# Changing a nanobody against a Polyangiaceae inclusion body protein

The target is an inclusion body protein from Polyangiaceae, and the sequence used here may be a single domain of it. Its site is a surface of strands and loops with a small contribution from a helix, where acidic side chains lie among aromatic and other nonpolar ones.

Target sequence: MSTIYNVLIVIDCDSIMSGTTDPGKVIQMYADPSIVQKDANGSSTQGSYELSIEVQNQDVIRWFMFPKEVKASDTDQGYTAIVSSDYAWNDAKLLASWTAYDGQGTILIYKPDAQPLPSGTTATVATVGDYKPYIQAQAVLPGRPDPGTNQQEAYTFYVDIYQGTTKVKTYSWDPFVTVTQPG

Starting nanobody: QVQLQESGGGLEQAGDSLRLSCAASGLTLSDYRMGWFRQAPGKEREFVAYINPSGGIMYYTNSVKGRFTISRDNAKNTVYLQMNSLKPEDTAVYYCARVNFGGPMSPAEGYDYWGQGTQVTVSS

Structure prediction before any mutation:
């Protein structure tokens, strides 16, 4: 049975649109610490634009995009980012079956109290519909890999930045994935 | 004024090693992702190797994995390409370039400054 891993991507659309090109300043990626690799200097890649993850053959990865919304005026006329459907997806040799999902479901909405509540207090909640879009791919090793086989690949995200219904920019960067055949 | 200058190219025999250098002026390389590309006669420029600013993440095209090593010396504002076990198929003009946007799998327009190139020729 394959494991499903979530990867969270925070993107600073405001800074991109104002001219920042360095992905290290506008992209942060996060995954379960157990799959996050270190770089050659021994530094964790957690939170970096070049997140490097290691998963097993046949595991599933889901990527979720979260635009930063730190300016009140930009929230009213803010930008959003979506994985582009206007560009061919990079089929990395190790990532296959790329599929976009609208992520339709339900969430609990917690209505804050007028005062802080003690630990363990049951919050007043409502259940509402929600969408949490994601893109999904399956990690695959080619052929019939021997146990312990390990391959790494860069893959490219292209994202389109929208203001309302108008596409205003395309942005991209290349994180990394390693796929291992379990022993 | 930004300039990238490749050096170290030459004529080699198959199996030999060669080290290319890319020195920069007008920009501090330690802030930028860098790459090497090559162009053989009559072919499009192709990606060879990539290195991130800290030197902690490197990526190579499959035909050079295990033979070529990209590195950087940020104190000298220089990026290197060590080419071992050279093959005639490695014959090309080699260019270093600064990544503006994207990464190793990005379209060529994701690189905004290019060197003039250095010729590497490998005979059988």
């Amino acid at each position: 049975m394959s494991t499903i891993y979530n990867v969270l991507i925070v993107i600073d659309c405001d800074s991109i649109m104002s001219g920042t090109t360095d992905p290290g300043k506008v992209i942060q990626m996060y995954a379960d610490p157990s799959i996050v690799q270190k770089d050659a200097n021994g530094s964790s890649t957690q939170g970096s634009y070049e997140l490097s993850i290691e998963v097993q053959n046949q595991d599933v990865i889901r990527w979720f995009m979260f635009p930063k919304e730190v300016k009140a005026s930009d929230t009213d006329q803010g930008y959003t980012a979506i994985v582009s459907s206007d560009y061919a997806w990079n089929d990395a040799k190790l990532l296959a079956s790329w599929t976009a999902y609208d992520g339709q479901g339900t969430i609990l909405i917690y209505k804050p109290d007028a005062q802080p509540l003690p630990s363990g207090t049951t919050a007043t909640v409502a259940t509402v519909g929600d969408y949490k879009p994601y893109i999904q791919a399956q990690a695959v090793l080619p052929g019939r890999p021997d146990p312990g086989t390990n391959q790494q690949e860069a893959y490219t995200f292209y994202v389109d930045i929208y203001q309302g219904t108008t596409k205003v920019k395309t942005y991209s960067w290349d994180p990394f994935v390693t796929v291992t055949q379990p022993g | 004024q930004v300039q990238l200058q490749e050096s170290g190219g030459g004529l080699e025999q198959a199996g030999d090693s060669l080290r290319l250098s890319c020195a920069a002026s007008g920009l501090t390389l330690s802030d930028y992702r860098m790459g090497w590309f090559r162009q053989a006669p009559g072919k499009e420029r192709e990606f060879v190797a990539y290195i991130n600013p800290s030197g902690g993440i490197m990526y190579y095209t499959n035909s050079v994995k295990g033979r070529f090593t990209i590195s950087r010396d940020n104190a000298k504002n220089t990026v290197y390409l060590q080419m071992n076990s050279l093959k005639p198929e490695d014959t090309a003009v080699y260019y270093c370039a600064r990544v503006n946007f994207g990464g190793p799998m990005s379209p060529a327009e994701g690189y905004d400054y290019w060197g003039q190139g250095t010729q590497v020729t490998v005979s059988s």

All structures and outcomes here come from computation, and none is measured in the laboratory. Residues are numbered sequentially along each chain, without an antibody numbering scheme.

In the starting model, the nanobody's R33 in CDR1 rests against target P23 and Y49. In CDR2, Y50 and N52 hydrogen bond to target E50, while the backbones of S54 and G56 bond to target N41 and A40, respectively. Binder I57 and Y59 both lie against target F176, and CDR3 residues G103, P104 and M105 gather around target D174. Each candidate makes one change to the working design, meaning the best design so far, and is compared with it.

1. What does N52K in CDR2 do to binding? It is predicted to weaken binding greatly, so N52 stays. The asparagine hydrogen bonds to target E50, whereas with lysine the nanobody cannot be placed reliably on the target. A positive charge might seem a natural partner for glutamate, but lysine is longer and probably cannot reproduce the geometry of the short amide.

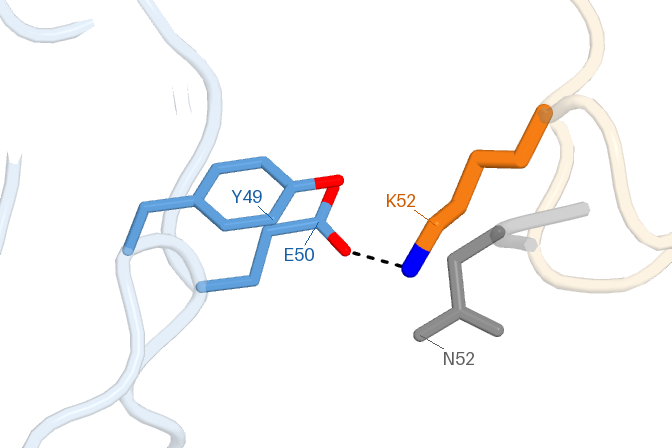
N52K is shown with the old side chain in gray, the new one in orange, and target Y49 and E50 in blue. Here and below, any dashes link polar atoms that lie close in one sampled model; a bond that most other predictions lack is treated as absent in the text.

2. How does M105L in CDR3 fare? This change is predicted to strengthen binding, and it enters the working design. Methionine lies against target A154 and D174 and bonds to D174 through its backbone. Leucine keeps all of this and also reaches target Y155. Its compact, less flexible side chain may settle more snugly against these strands.

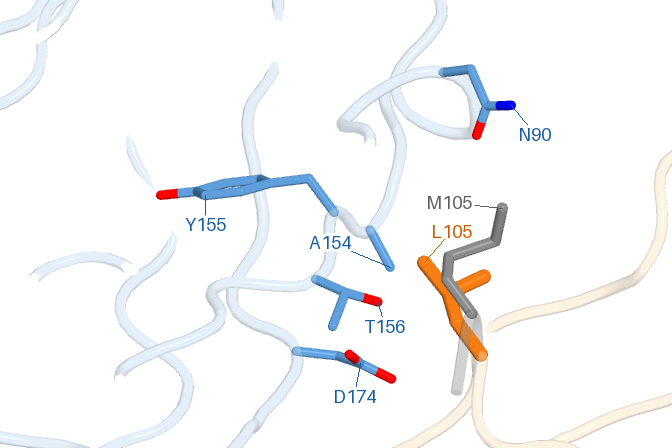
M105L is shown with target N90, A154, Y155, T156 and D174.

3. What follows when G102F puts an aromatic ring into CDR3? The prediction is a large loss of binding, and G102 is kept. Glycine only grazes target P23, S172, W173 and D174, and the phenylalanine candidate yields no trustworthy arrangement of the complex. There may be too little room for a ring, or the loop may need a backbone shape that glycine adopts easily.

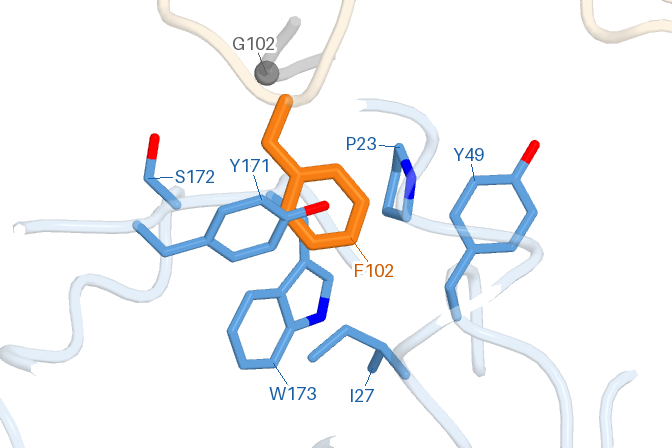
G102F is overlaid on the earlier pose, near target P23, Y49, S172 and W173.

4. Does it matter if L105I exchanges the CDR3 leucine for its isomer? Yes, the exchange is predicted to be very harmful, and leucine remains. Where leucine fits against target A154, Y155 and D174, isoleucine only brushes A154 and D174, and the backbone hydrogen bond to D174 disappears. Isoleucine branches right next to the backbone, which plausibly keeps the loop from lying close to the target.

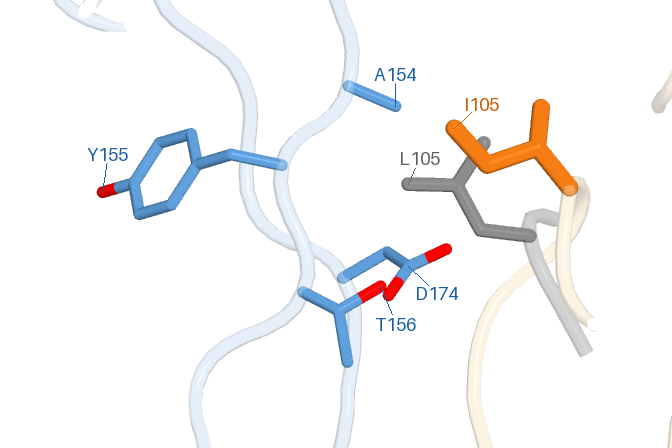
L105I appears beside target A154, Y155, T156 and D174.

5. What is the effect of G55S in CDR2? Binding is predicted to become much weaker, so the change is dropped. Glycine lightly touches target A40 and N41, while serine finds no lasting contact and the nanobody shifts position. Binder G56 loses its backbone bond to target A40, and binder I57 comes away from target E50. This turn probably depends on glycine's small size or backbone freedom.

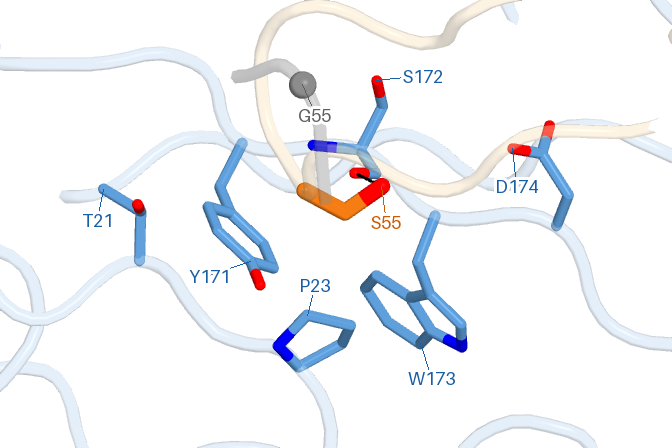
G55S is shown with the old binder overlaid on the new pose, near target T21, P23, W173 and D174.

6. How does G55D, an acidic change at the same position, turn out? It too is predicted to weaken binding severely, and G55 stays. The glancing contacts with target A40 and N41 give way to a complex that cannot be modelled with confidence. Repulsion from target D39 and E50 could contribute, but neutral serine also fares badly, so the loss of glycine is the simpler explanation.

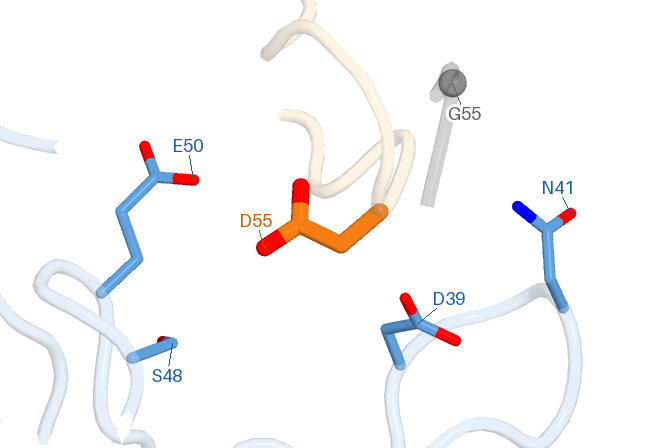
G55D is overlaid on the earlier pose, with target D39, N41, S48 and E50.

7. What happens when N100Q lengthens an amide in CDR3? The change is predicted to be harmless but brings no clear gain, so the working design keeps N100. Asparagine hydrogen bonds to target T21 through both backbone and side chain, and glutamine retains only the backbone bond. The side-chain bond therefore seems to contribute little.

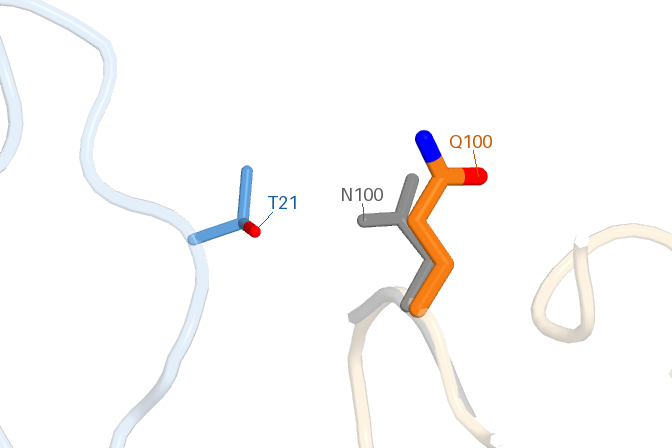
N100Q is shown next to target T21.

8. How does binding respond to S106H in CDR3? It is predicted to weaken, and the candidate is set aside. Serine has only a faint contact with target D174. Histidine lies against target T156, Y158 and S172, but over in CDR2, binder I57 loses contact with target D39. Making room for the ring may disturb the fit elsewhere by more than the new contacts repay.

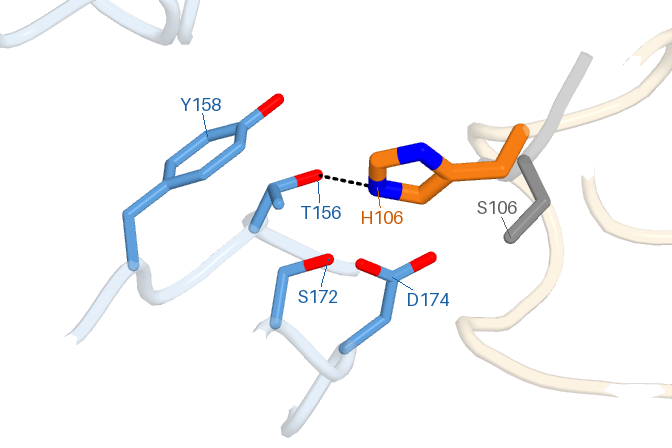
S106H is shown among target T156, Y158, S172 and D174.

9. What about S106D at that same CDR3 position? This one is predicted to be very harmful, so serine is retained. Aspartate gives up serine's light touch on target D174 and holds no contact of its own. Binder G103 also loses its backbone bond to D174, and binder L105 parts from target Y155. Charge repulsion from D174 is a likely cause, and would explain why aspartate costs more than histidine.

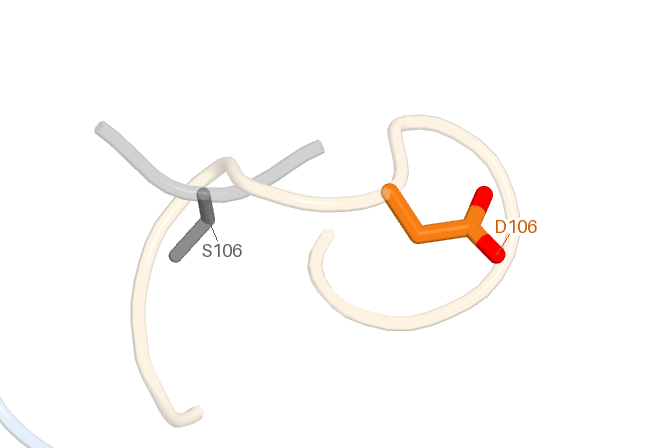
S106D is shown with the old binder overlaid on the new pose and no target residue near enough to draw.

10. What comes of P104Q in CDR3? Weaker binding is predicted, and P104 stays. Glutamine rests against target D174 as proline does, and adds a backbone hydrogen bond to it. However, the neighboring binder L105 loses its contacts with target A154 and Y155. Proline's rigid ring may serve mainly to aim the leucine at that strand.

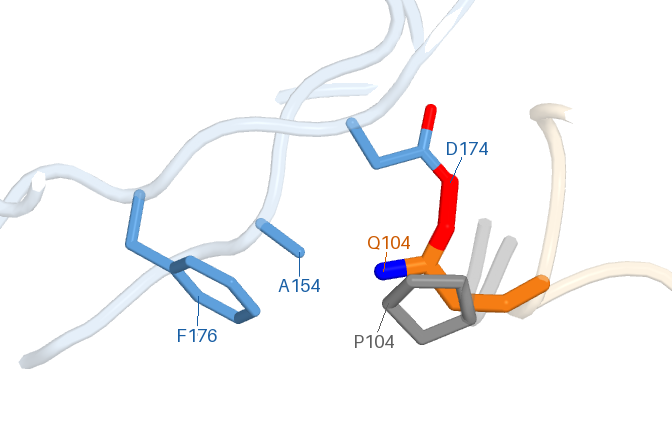
P104Q is shown with target A154, D174 and F176.

11. What does L105A do in CDR3? It is predicted to be harmful, so leucine is kept. Alanine preserves the backbone bond to target D174 but gives up leucine's packing against target A154, Y155 and D174. The penalty is smaller than for isoleucine, which suggests that missing bulk is easier to tolerate here than bulk that disrupts the backbone bond.

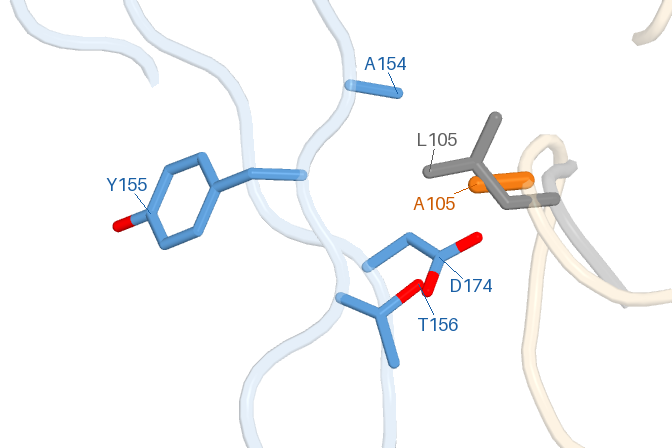
L105A is drawn against target A154, Y155, T156 and D174.

12. How does the aromatic exchange Y50W in CDR2 affect the design? It is predicted to weaken binding sharply and is not carried forward. Tyrosine both lies against target E50 and hydrogen bonds to it, while tryptophan leaves the nanobody without a dependable placement. The larger ring lacks tyrosine's hydroxyl and may also crowd this part of the interface.

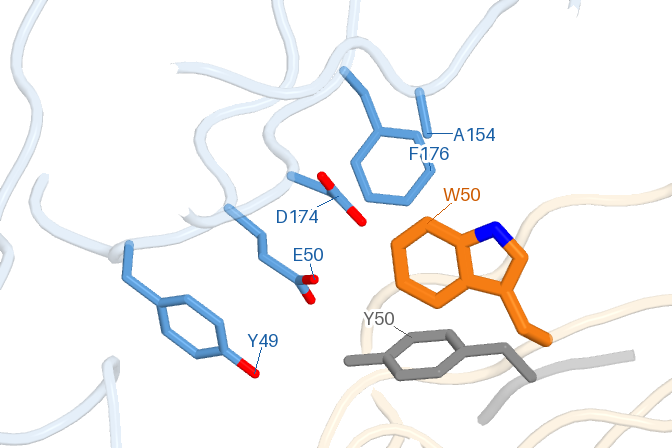
Y50W is shown with target Y49, E50, A154, D174 and F176.

13. What is the result of G103D in CDR3? The change is predicted to do great harm, and glycine remains. The backbone of G103 hydrogen bonds to target D174, but with aspartate no convincing complex emerges. Placing one carboxylate beside another is probably unfavorable, although this candidate cannot separate the effect of charge from the loss of glycine.

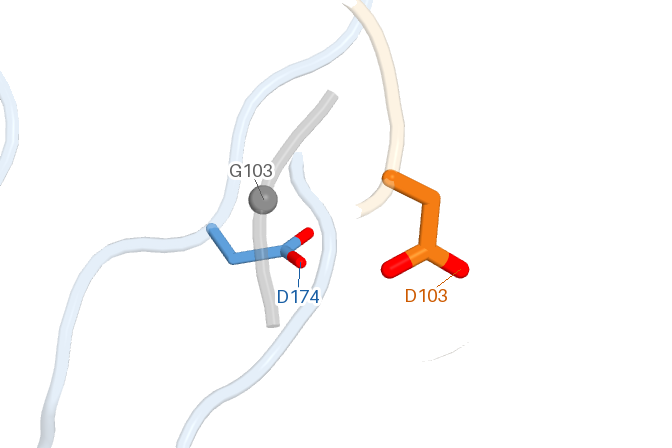
G103D is overlaid on the earlier pose beside target D174.

14. How does I57Y in CDR2 perform? Much weaker binding is predicted, so I57 stays. Isoleucine nestles among target D39, E50 and F176, whereas the tyrosine candidate has no well-defined position on the target. The space seems to suit a compact aliphatic group better than a long aromatic one.

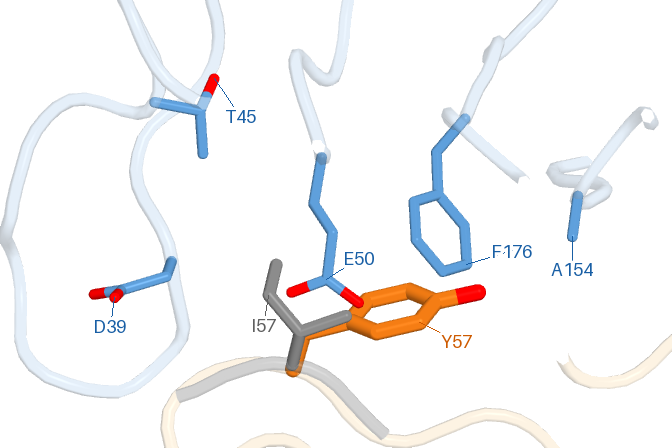
I57Y is overlaid on the earlier pose, with target D39, T45, E50, A154 and F176.

15. What happens when L105R brings a positive charge into CDR3? It is predicted to weaken binding, and the working design keeps leucine. Arginine retains the packing against target A154, Y155 and D174 and the backbone bond to D174. It adds a salt bridge to target D91 and hydrogen bonds to target T156 and the backbone of A154. These contacts do not explain the loss, though stripping water from a charged, flexible side chain may be costly.

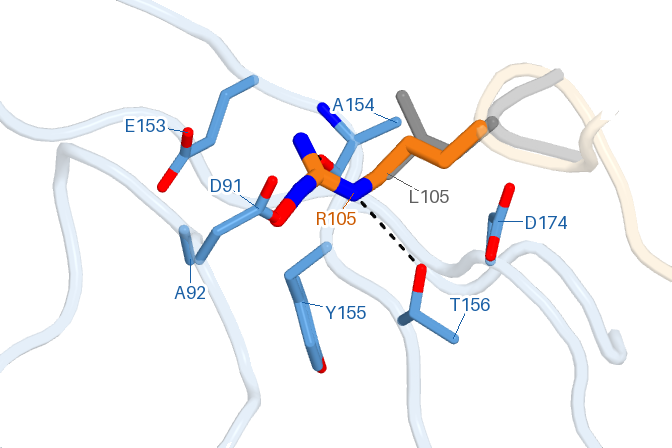
L105R is shown with target D91, A154, Y155, T156 and D174.

16. And how does P107R, further along CDR3, fare? It is predicted to be helpful and joins the working design. Proline has no persistent contact with the target, and arginine just reaches target D91. Elsewhere, binder Y50 gains packing against target F176, and binder Y59 against target Q152. In exchange, binder I57 leaves target D39, and binder G103 and P104 lose their respective bond and packing to target D174. The mixed contacts give no clear explanation, but attraction to an acidic surface or a resettling of the loop without proline could contribute.

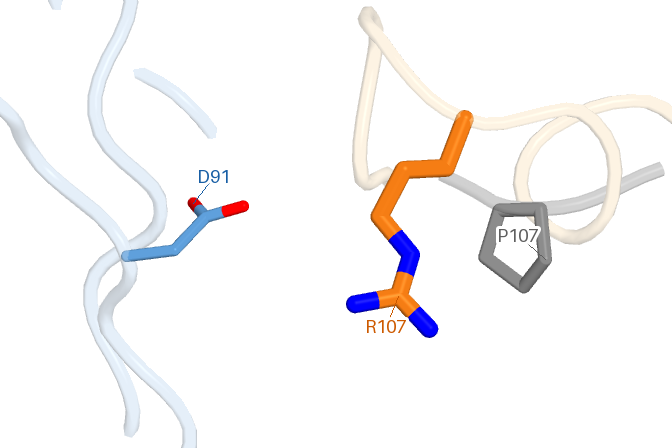
P107R is shown beside target D91.

The best design overall combines M105L and P107R. It is predicted to bind much more strongly than the starting nanobody, and its interface is modelled with confidence.

Final sequence: QVQLQESGGGLEQAGDSLRLSCAASGLTLSDYRMGWFRQAPGKEREFVAYINPSGGIMYYTNSVKGRFTISRDNAKNTVYLQMNSLKPEDTAVYYCARVNFGGPLSRAEGYDYWGQGTQVTVSS

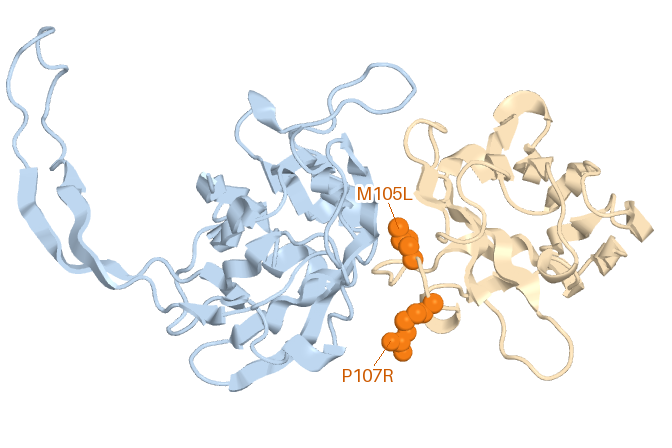
The whole final complex has the target in pale blue and the binder in pale orange, with the side chains changed by M105L and P107R as orange spheres.

The predictions favor a binder that holds target E50 and F176 through CDR2. That means tyrosine at 50 and a short amide at 52 to hydrogen bond to E50, a compact hydrophobic side chain at 57, and glycine at 55, between the backbone bonds to target N41 and A40. In the final model, binder Y59 lies along target Q152, E153, A154 and F176, binder R33 meets target P23 and Y49, binder F101 meets target T21, and framework K65 bonds to the backbone of target Q152. No candidate tests those supporting positions.

In CDR3, the predictions favor leucine at 105, whose backbone bond and packing to target D174 persist in the final model. They also favor glycines at 102 and 103, proline at 104, a small neutral serine at 106 and arginine at the peripheral position 107, while either amide serves at 100. They argue against replacing the interface glycines, adding acidic groups near the target's carboxylates, enlarging the side chains at 50, 52 or 57, and branching next to the backbone at 105. Extra contacts alone are a poor guide to predicted binding, since a change that gains them can still unsettle the rest of the interface.